The binder, a nanobody, covered a largely hydrophobic face of the β-sheet of a HigB family toxin from a Flavobacteriaceae type II toxin-antitoxin system. A polar loop, an acidic patch and a stretch of helix bordered this surface. Nothing was tested at the bench: all structures and effects on binding are computational predictions.

Target sequence: MRLTNKKILEKLKRKNRGNIPLTKAIDQLIKDINDNNWKNQTELNKTRKDADNVHSDGFYFFNINIHRTMILIEFDDNEATAV

Starting nanobody: QVQLVESGGGLVQTGDSLRLSCAASGRTSGTLLLGWFRQAPGKERELVAAIFMRGGSIYYADFAKGRFTISRDNAKNMLYLRMSSLKPEDTAVYYCAALSRRRIGGRKEYIYYWGQGTQVTVSS

Backbone model:
Amino acid sequence: MRLTNKKILEKLKRKNRGNIPLTKAIDQLIKDINDNNWKNQTELNKTRKDADNVHSDGFYFFNINIHRTMILIEFDDNEATAV
Amino acid sequence: QVQLVESGGGLVQTGDSLRLSCAASGRTSGTLLLGWFRQAPGKERELVAAIFMRGGSIYYADFAKGRFTISRDNAKNMLYLRMSSLKPEDTAVYYCAALSRRRIGGRKEYIYYWGQGTQVTVSS
């Protein structure tokens, strides 16, 4: 799935270079998004069990170490956006 | 496109309540989310609460659940955050934010519009 606006995640990595668990979690999230073409939430949750959609608007919260990040997922467009 | 102006911050004591207001103006079509973020000194900006515009669903961060209430007055273009049972760890600059989608050259772009922020300080 195409990940756009990942500069937000890259900035978080840069500001926290010494925090290896956080940096690895961000890299793994980016890899999981790029390597998959999820068609719906069920497929997404098979790969990323931590993906939490408490709302129907396509916004998902993912765990990156002790932090959460918000990703807008547009399944029909095969596109994810870090927001 | 969207202008946001916060008000209602101040110095309060532990246990007090405070209501933040945000006046929105300009073109609001294409807005996906209206919300409140906060930033304490030396910390990353964090989402406090949001209204997702398409479905009207509301999100609260864990620290806000049960203490804070986000609400919206569409007629007045106002967003509110009612904060109760305030604690010293709630001390931060609070920002009103709008996440909008726009098309530039046929591509979708997502942008946050931010207010200037309002300081909330909670003393012991």

Numbering is sequential along each chain, with no antibody scheme applied. Changes are always in the binder, and each variant was compared with the template, the best design up to that point.

Variant 1 was L33F/G55D/L99Y. In the starting design, L33 (CDR1) lay against target M70, G55 (CDR2) grazed target D57, and L99 (CDR3) covered target F59 and V83. The variant ranked far higher and became the template. F33 reached target F59 and V83 as well as M70, Y99 kept the leucine's partners, and D55 hydrogen-bonded to target H55. Binder R54 also gained a salt bridge to target D57. Fuller coverage of the sheet and new polar links probably helped, although their shares could not be separated.

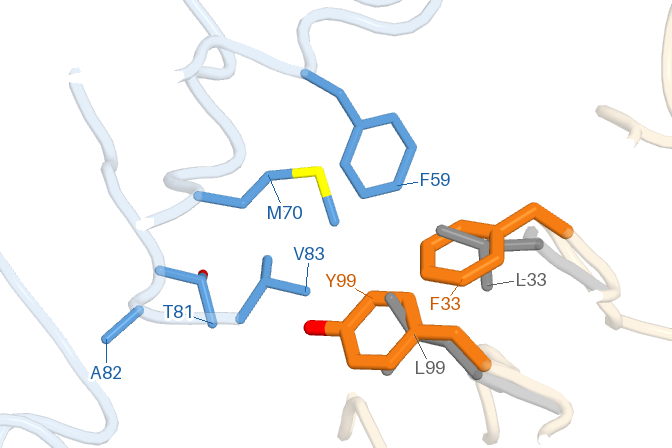
L99Y and L33F near target F59, M70 and V83, with old side chains gray, new ones orange and target residues blue. Here and below, any dashes link polar atoms that lie close in one sampled model; the text counts only contacts that most of the models share.

Variant 2, F52N, replaced a CDR2 ring that rested on target V54, H55 and F59. It was a much poorer predicted binder, and no reliable binding mode emerged. A small amide presumably could not supply the nonpolar surface that the ring had offered.

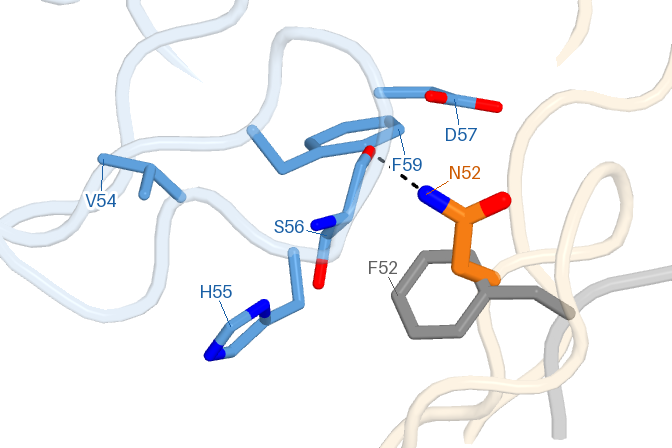
F52N beside target V54, H55, D57 and F59.

L32V/F52S/D55K, variant 3, altered the same ring, a CDR1 leucine touching target F59, and the aspartate bonded to target H55. It ranked far lower. The nanobody docked differently, with S52 against target F59 and L72, V32 just brushing L72 and T81, and K55 lacking a stable partner. Shrinking two hydrophobic residues while reversing a charge may have undermined the original arrangement.

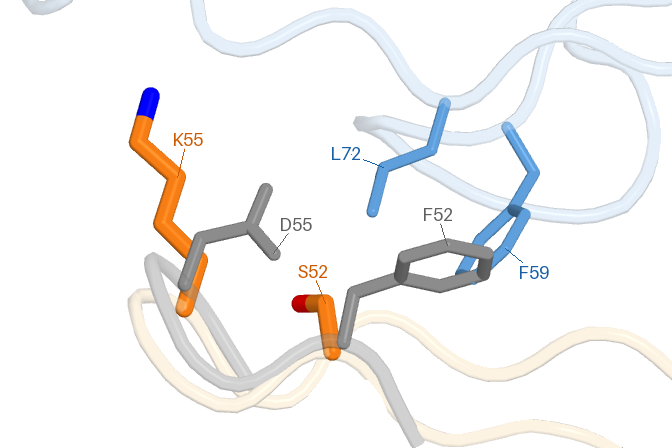
F52S and D55K near target F59 and L72, with the old binder laid onto the new pose.

Variant 4 carried Y110F in CDR3, where the tyrosine lay on target L72 and T81 and hydrogen-bonded to E74. This design ranked lower. The ring kept both packing partners, so the missing hydroxyl bond was the likely cost.

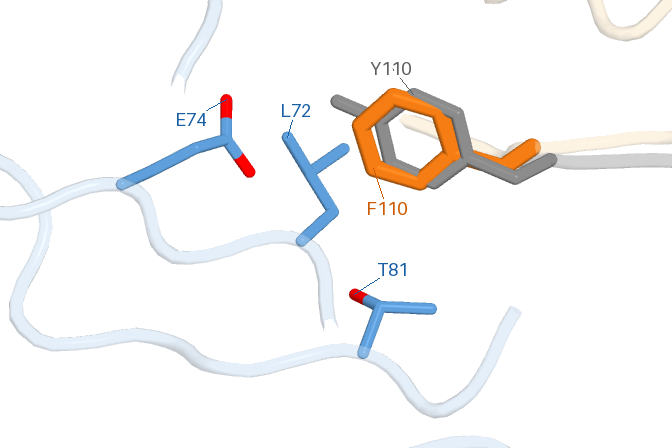
Y110F with target L72, E74 and T81.

In variant 5, Y59L/Y110F, the same change was joined by one at a CDR2 tyrosine touching target V54 and F61. The pair gave a better predicted binder and was carried forward. L59 kept both partners, and F110 now lay against target E74 as well as L72 and T81. Since Y110F alone had ranked lower, the comparison pointed to Y59L, perhaps because a compact, nonpolar side chain fitted better beside the target's valine and phenylalanine.

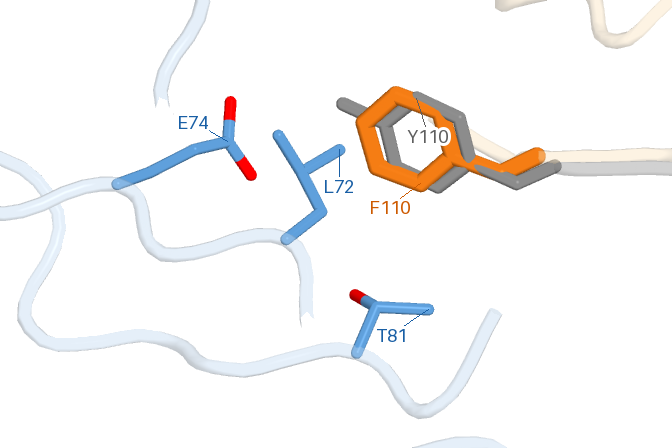
Y110F, as modelled in variant 5, against target L72, E74 and T81.

Variant 6, D55H/Y99W, exchanged the aspartate bonded to target H55 and the tyrosine over target F59 and V83. It ranked far below the template and could not be placed with confidence. Loss of the carboxylate or crowding by the larger indole could have been responsible.

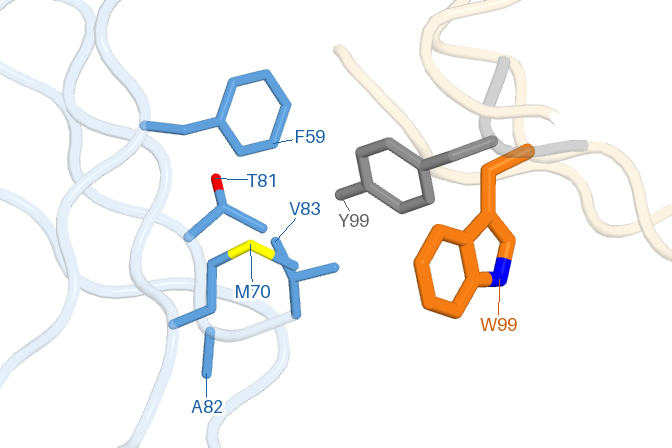
Y99W near target F59, M70 and V83.

F33M/D55S/Y99L made up variant 7. The two original rings shared target F59 and V83, F33 also reached M70, and D55 engaged target H55. The result was a far poorer predicted binder. L99 preserved its contacts, but M33 only skimmed target M70. S55 bonded to target S56 and D57 instead of H55, and binder R54 lost its salt bridge. Both sheet coverage and loop pairing appeared to suffer.

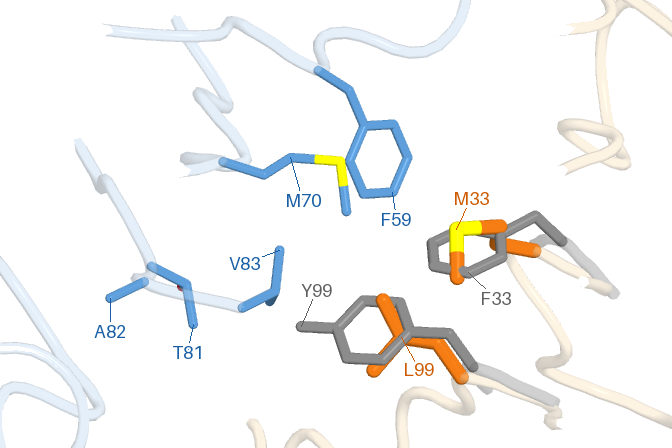
Y99L and F33M over target F59, M70 and V83.

Variant 8, R54Q/D55F, changed the binder residues that formed the salt bridge to target D57 and a hydrogen bond to target H55. Its rank fell sharply. Q54 bonded to the backbone of target D57, while F55 leaned on target S56. Neutral side chains seemed to be weak substitutes for the two charges at this polar loop.

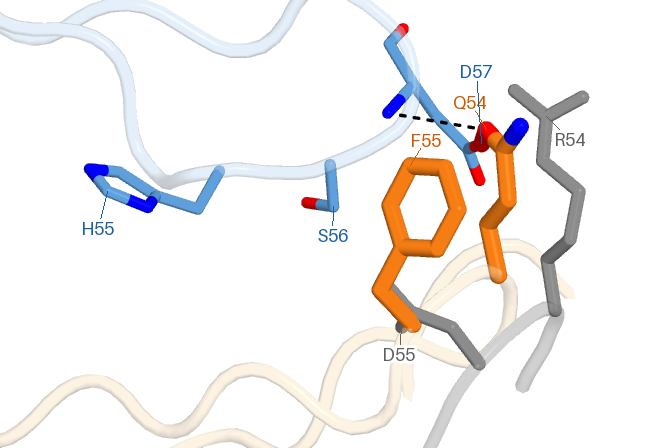
R54Q and D55F at target H55, S56 and D57.

D55S stood alone in variant 9, again replacing a partner of target H55. It ranked much lower. The serine hydrogen-bonded to target D57 instead, and binder L59 lost touch with target V54. This single change suggested that the particular pairing of carboxylate and histidine mattered more than simply having a hydrogen bond to the loop.

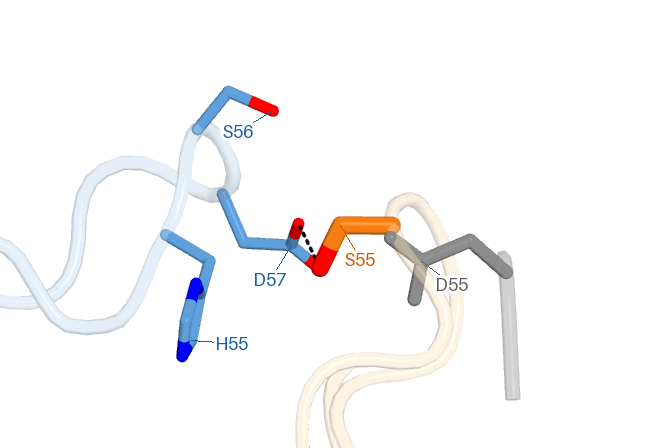
D55S next to target H55, S56 and D57.

Variant 10 combined D55N/Y99L/F110Y, at residues touching target H55, F59/V83 and L72/E74/T81, respectively. It was a much poorer predicted binder. Y110 regained its bond to target E74 and L99 kept its partners, but N55 turned to target S56 and binder F33 lost contact with V83. The outcome was consistent with a need for aspartate at binder position 55, although the amide was not tested alone.

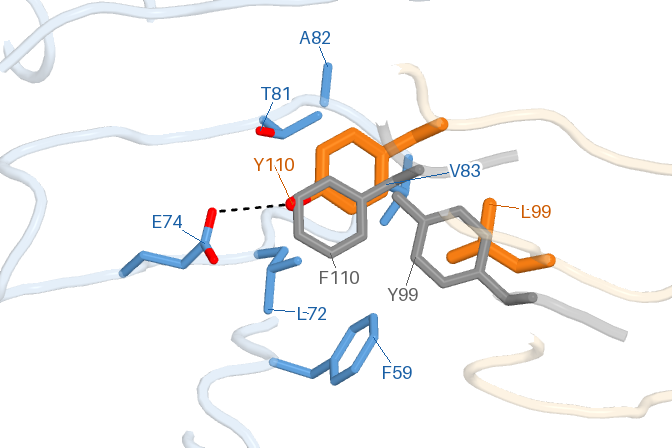
F110Y and Y99L with target F59, L72, E74, T81 and V83.

Variant 11, F33Y/Y99S, involved the two rings lying on target F59 and V83, of which F33 also met M70. It ranked far lower, with no dependable model of the complex. Serine would have left hydrophobic surface uncovered, and the added hydroxyl at position 33 may have suited that surface poorly.

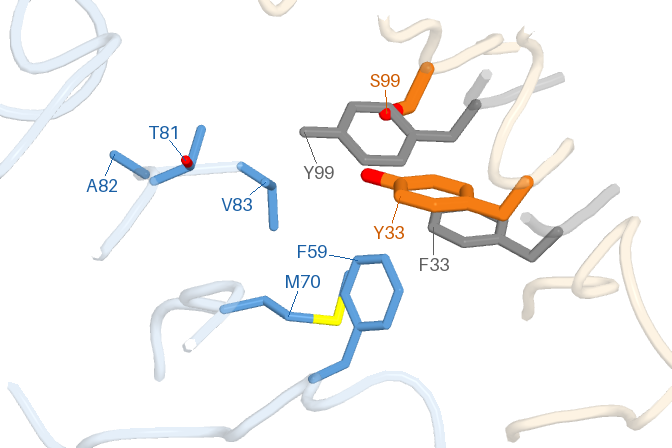
F33Y and Y99S near target F59, M70 and V83.

Variant 12 introduced F52Q where the template's ring contacted target H55 and F59. A far poorer predicted binder resulted, and its position on the target was uncertain. Glutamine's extra length over asparagine apparently did not make up for the missing aromatic face.

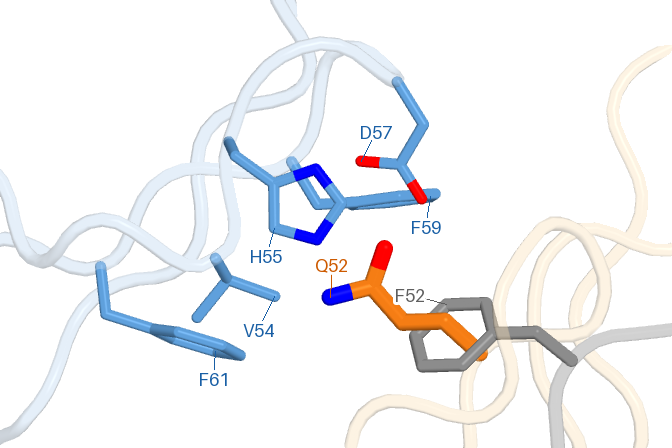
F52Q among target V54, H55, F59 and F61.

F52D/Y112L, variant 13, changed that ring together with a CDR3 tyrosine resting on target V83. The design ranked much lower and had no well-defined binding mode. Every polar replacement of F52 had accompanied a large drop, so a charge beside target F59 was the likelier cause, though the effect of Y112L remained unresolved.

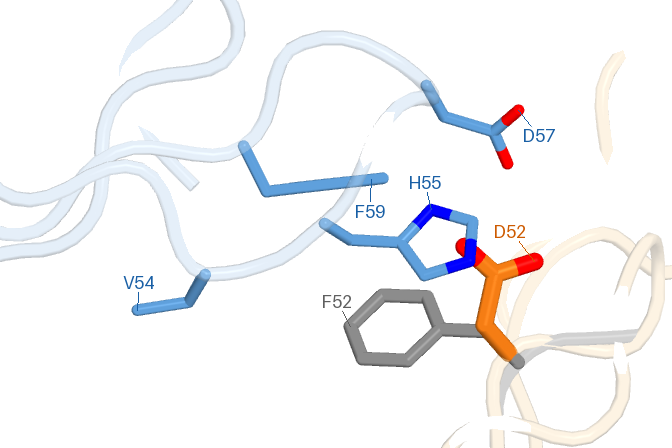
F52D near target H55, D57 and F59, with the variant laid onto the earlier design's pose.

Variant 14 was S57T/K108N/F110N. Binder S57 had hydrogen-bonded to target H55, K108 had formed salt bridges with target E74, D77 and E79, and F110 had covered L72, E74 and T81. This was a far poorer predicted binder. T57 touched the histidine without bonding to it, N108 had no lasting contact, and N110 scarcely reached L72 and T81. Losing both charge pairing and packing at the acidic patch was a plausible cause.

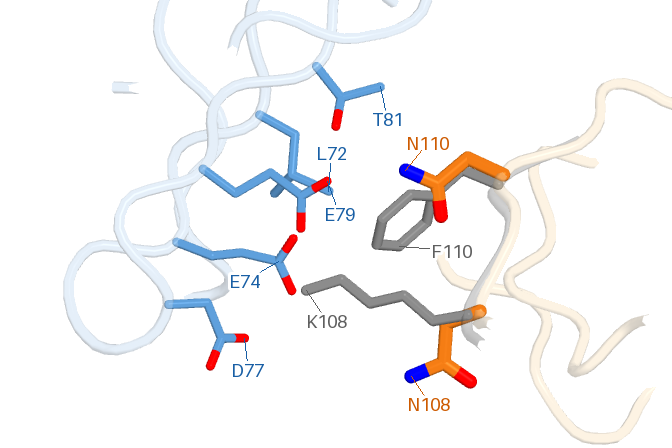
F110N and K108N facing target L72, E74, D77, E79 and T81.

In variant 15, R54K/S57H, the original arginine paired with target D57 and the serine with target H55. The variant ranked about level with the template, which was retained. K54 kept the salt bridge, while H57 lay against target H55 and bonded to the backbone of target V54. Preserving the positive charge and a polar link to the target probably explained the tolerance.

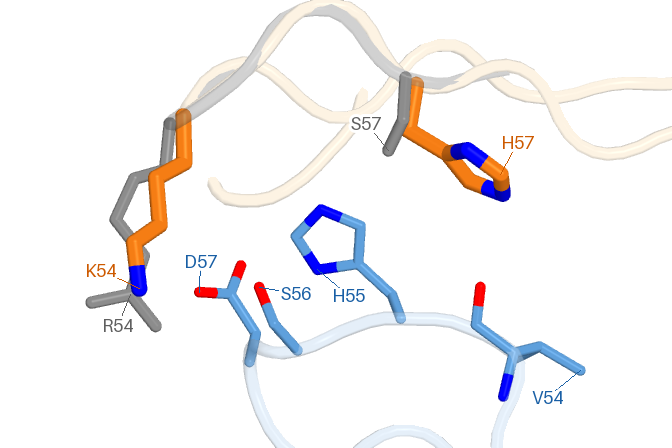
R54K and S57H beside target V54, H55 and D57.

Variant 16, Y112M, replaced only the tyrosine on target V83. It ranked higher and became the template. The methionine made only glancing contact with V83, while binder framework residue E44 gained a hydrogen bond to target N16. The local contacts did not explain the improvement.

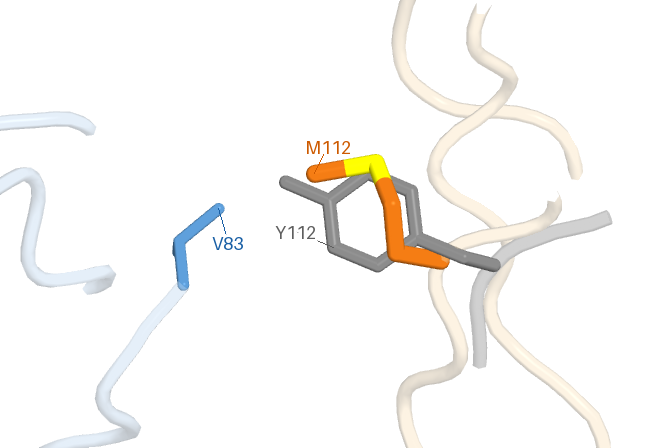
Y112M next to target V83.

Variant 17 carried R54G/L59W. The arginine had bonded to target S56 and formed a salt bridge with D57, and the leucine had touched target V54 and F61. It was a much poorer predicted binder. G54 made no persistent contact, whereas W59 kept both partners. The lost salt bridge was a likely cause, but the bulk of tryptophan may also have contributed.

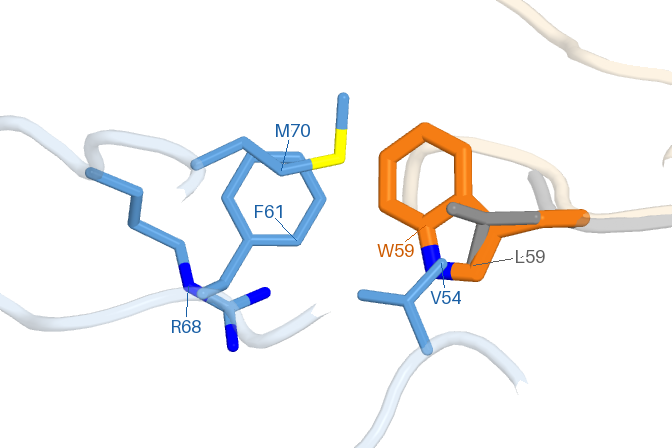
L59W near target V54, F61 and M70.

The best design overall was variant 16, which carried L33F/G55D/Y59L/L99Y/Y110F/Y112M. It ranked far higher than the starting nanobody, and its interface was predicted with confidence.

Final sequence: QVQLVESGGGLVQTGDSLRLSCAASGRTSGTLFLGWFRQAPGKERELVAAIFMRDGSILYADFAKGRFTISRDNAKNMLYLRMSSLKPEDTAVYYCAAYSRRRIGGRKEFIMYWGQGTQVTVSS

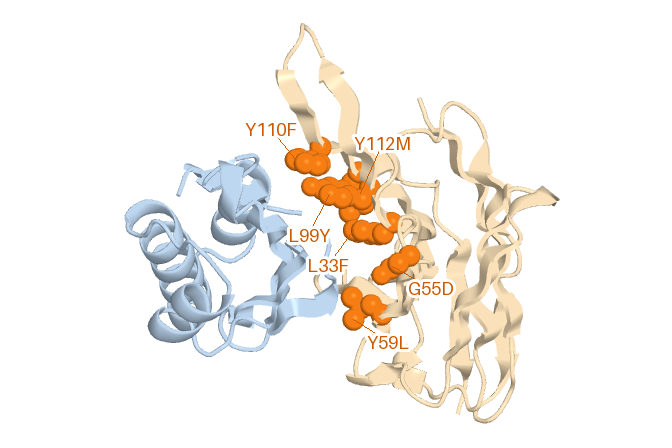
The whole final complex, with the target pale blue, the binder pale orange and side chains that differ from the start as orange spheres.

Overall, the predictions favored a hydrophobic cluster around target F59, made of binder L32 and the aromatic F33, F52 and Y99, and extending to target M70 and V83. Leucine at binder position 59 suited target V54 and F61. A ring at 110 covered target L72 and T81, with phenylalanine carried forward only alongside L59, and methionine outranked tyrosine at 112.

Around this core, they favored aspartate at binder position 55 for target H55, and arginine or lysine at 54 for target D57. Binder K108 at the acidic patch and E44 opposite target K15 completed the charge pairing, although neither was changed alone. The clearest things to avoid were polar residues at binder position 52 and loss of D55. Designs that removed the positive charge at 54 or 108, or the rings at 33, 99 or 110, also ranked far lower, but always with other changes present.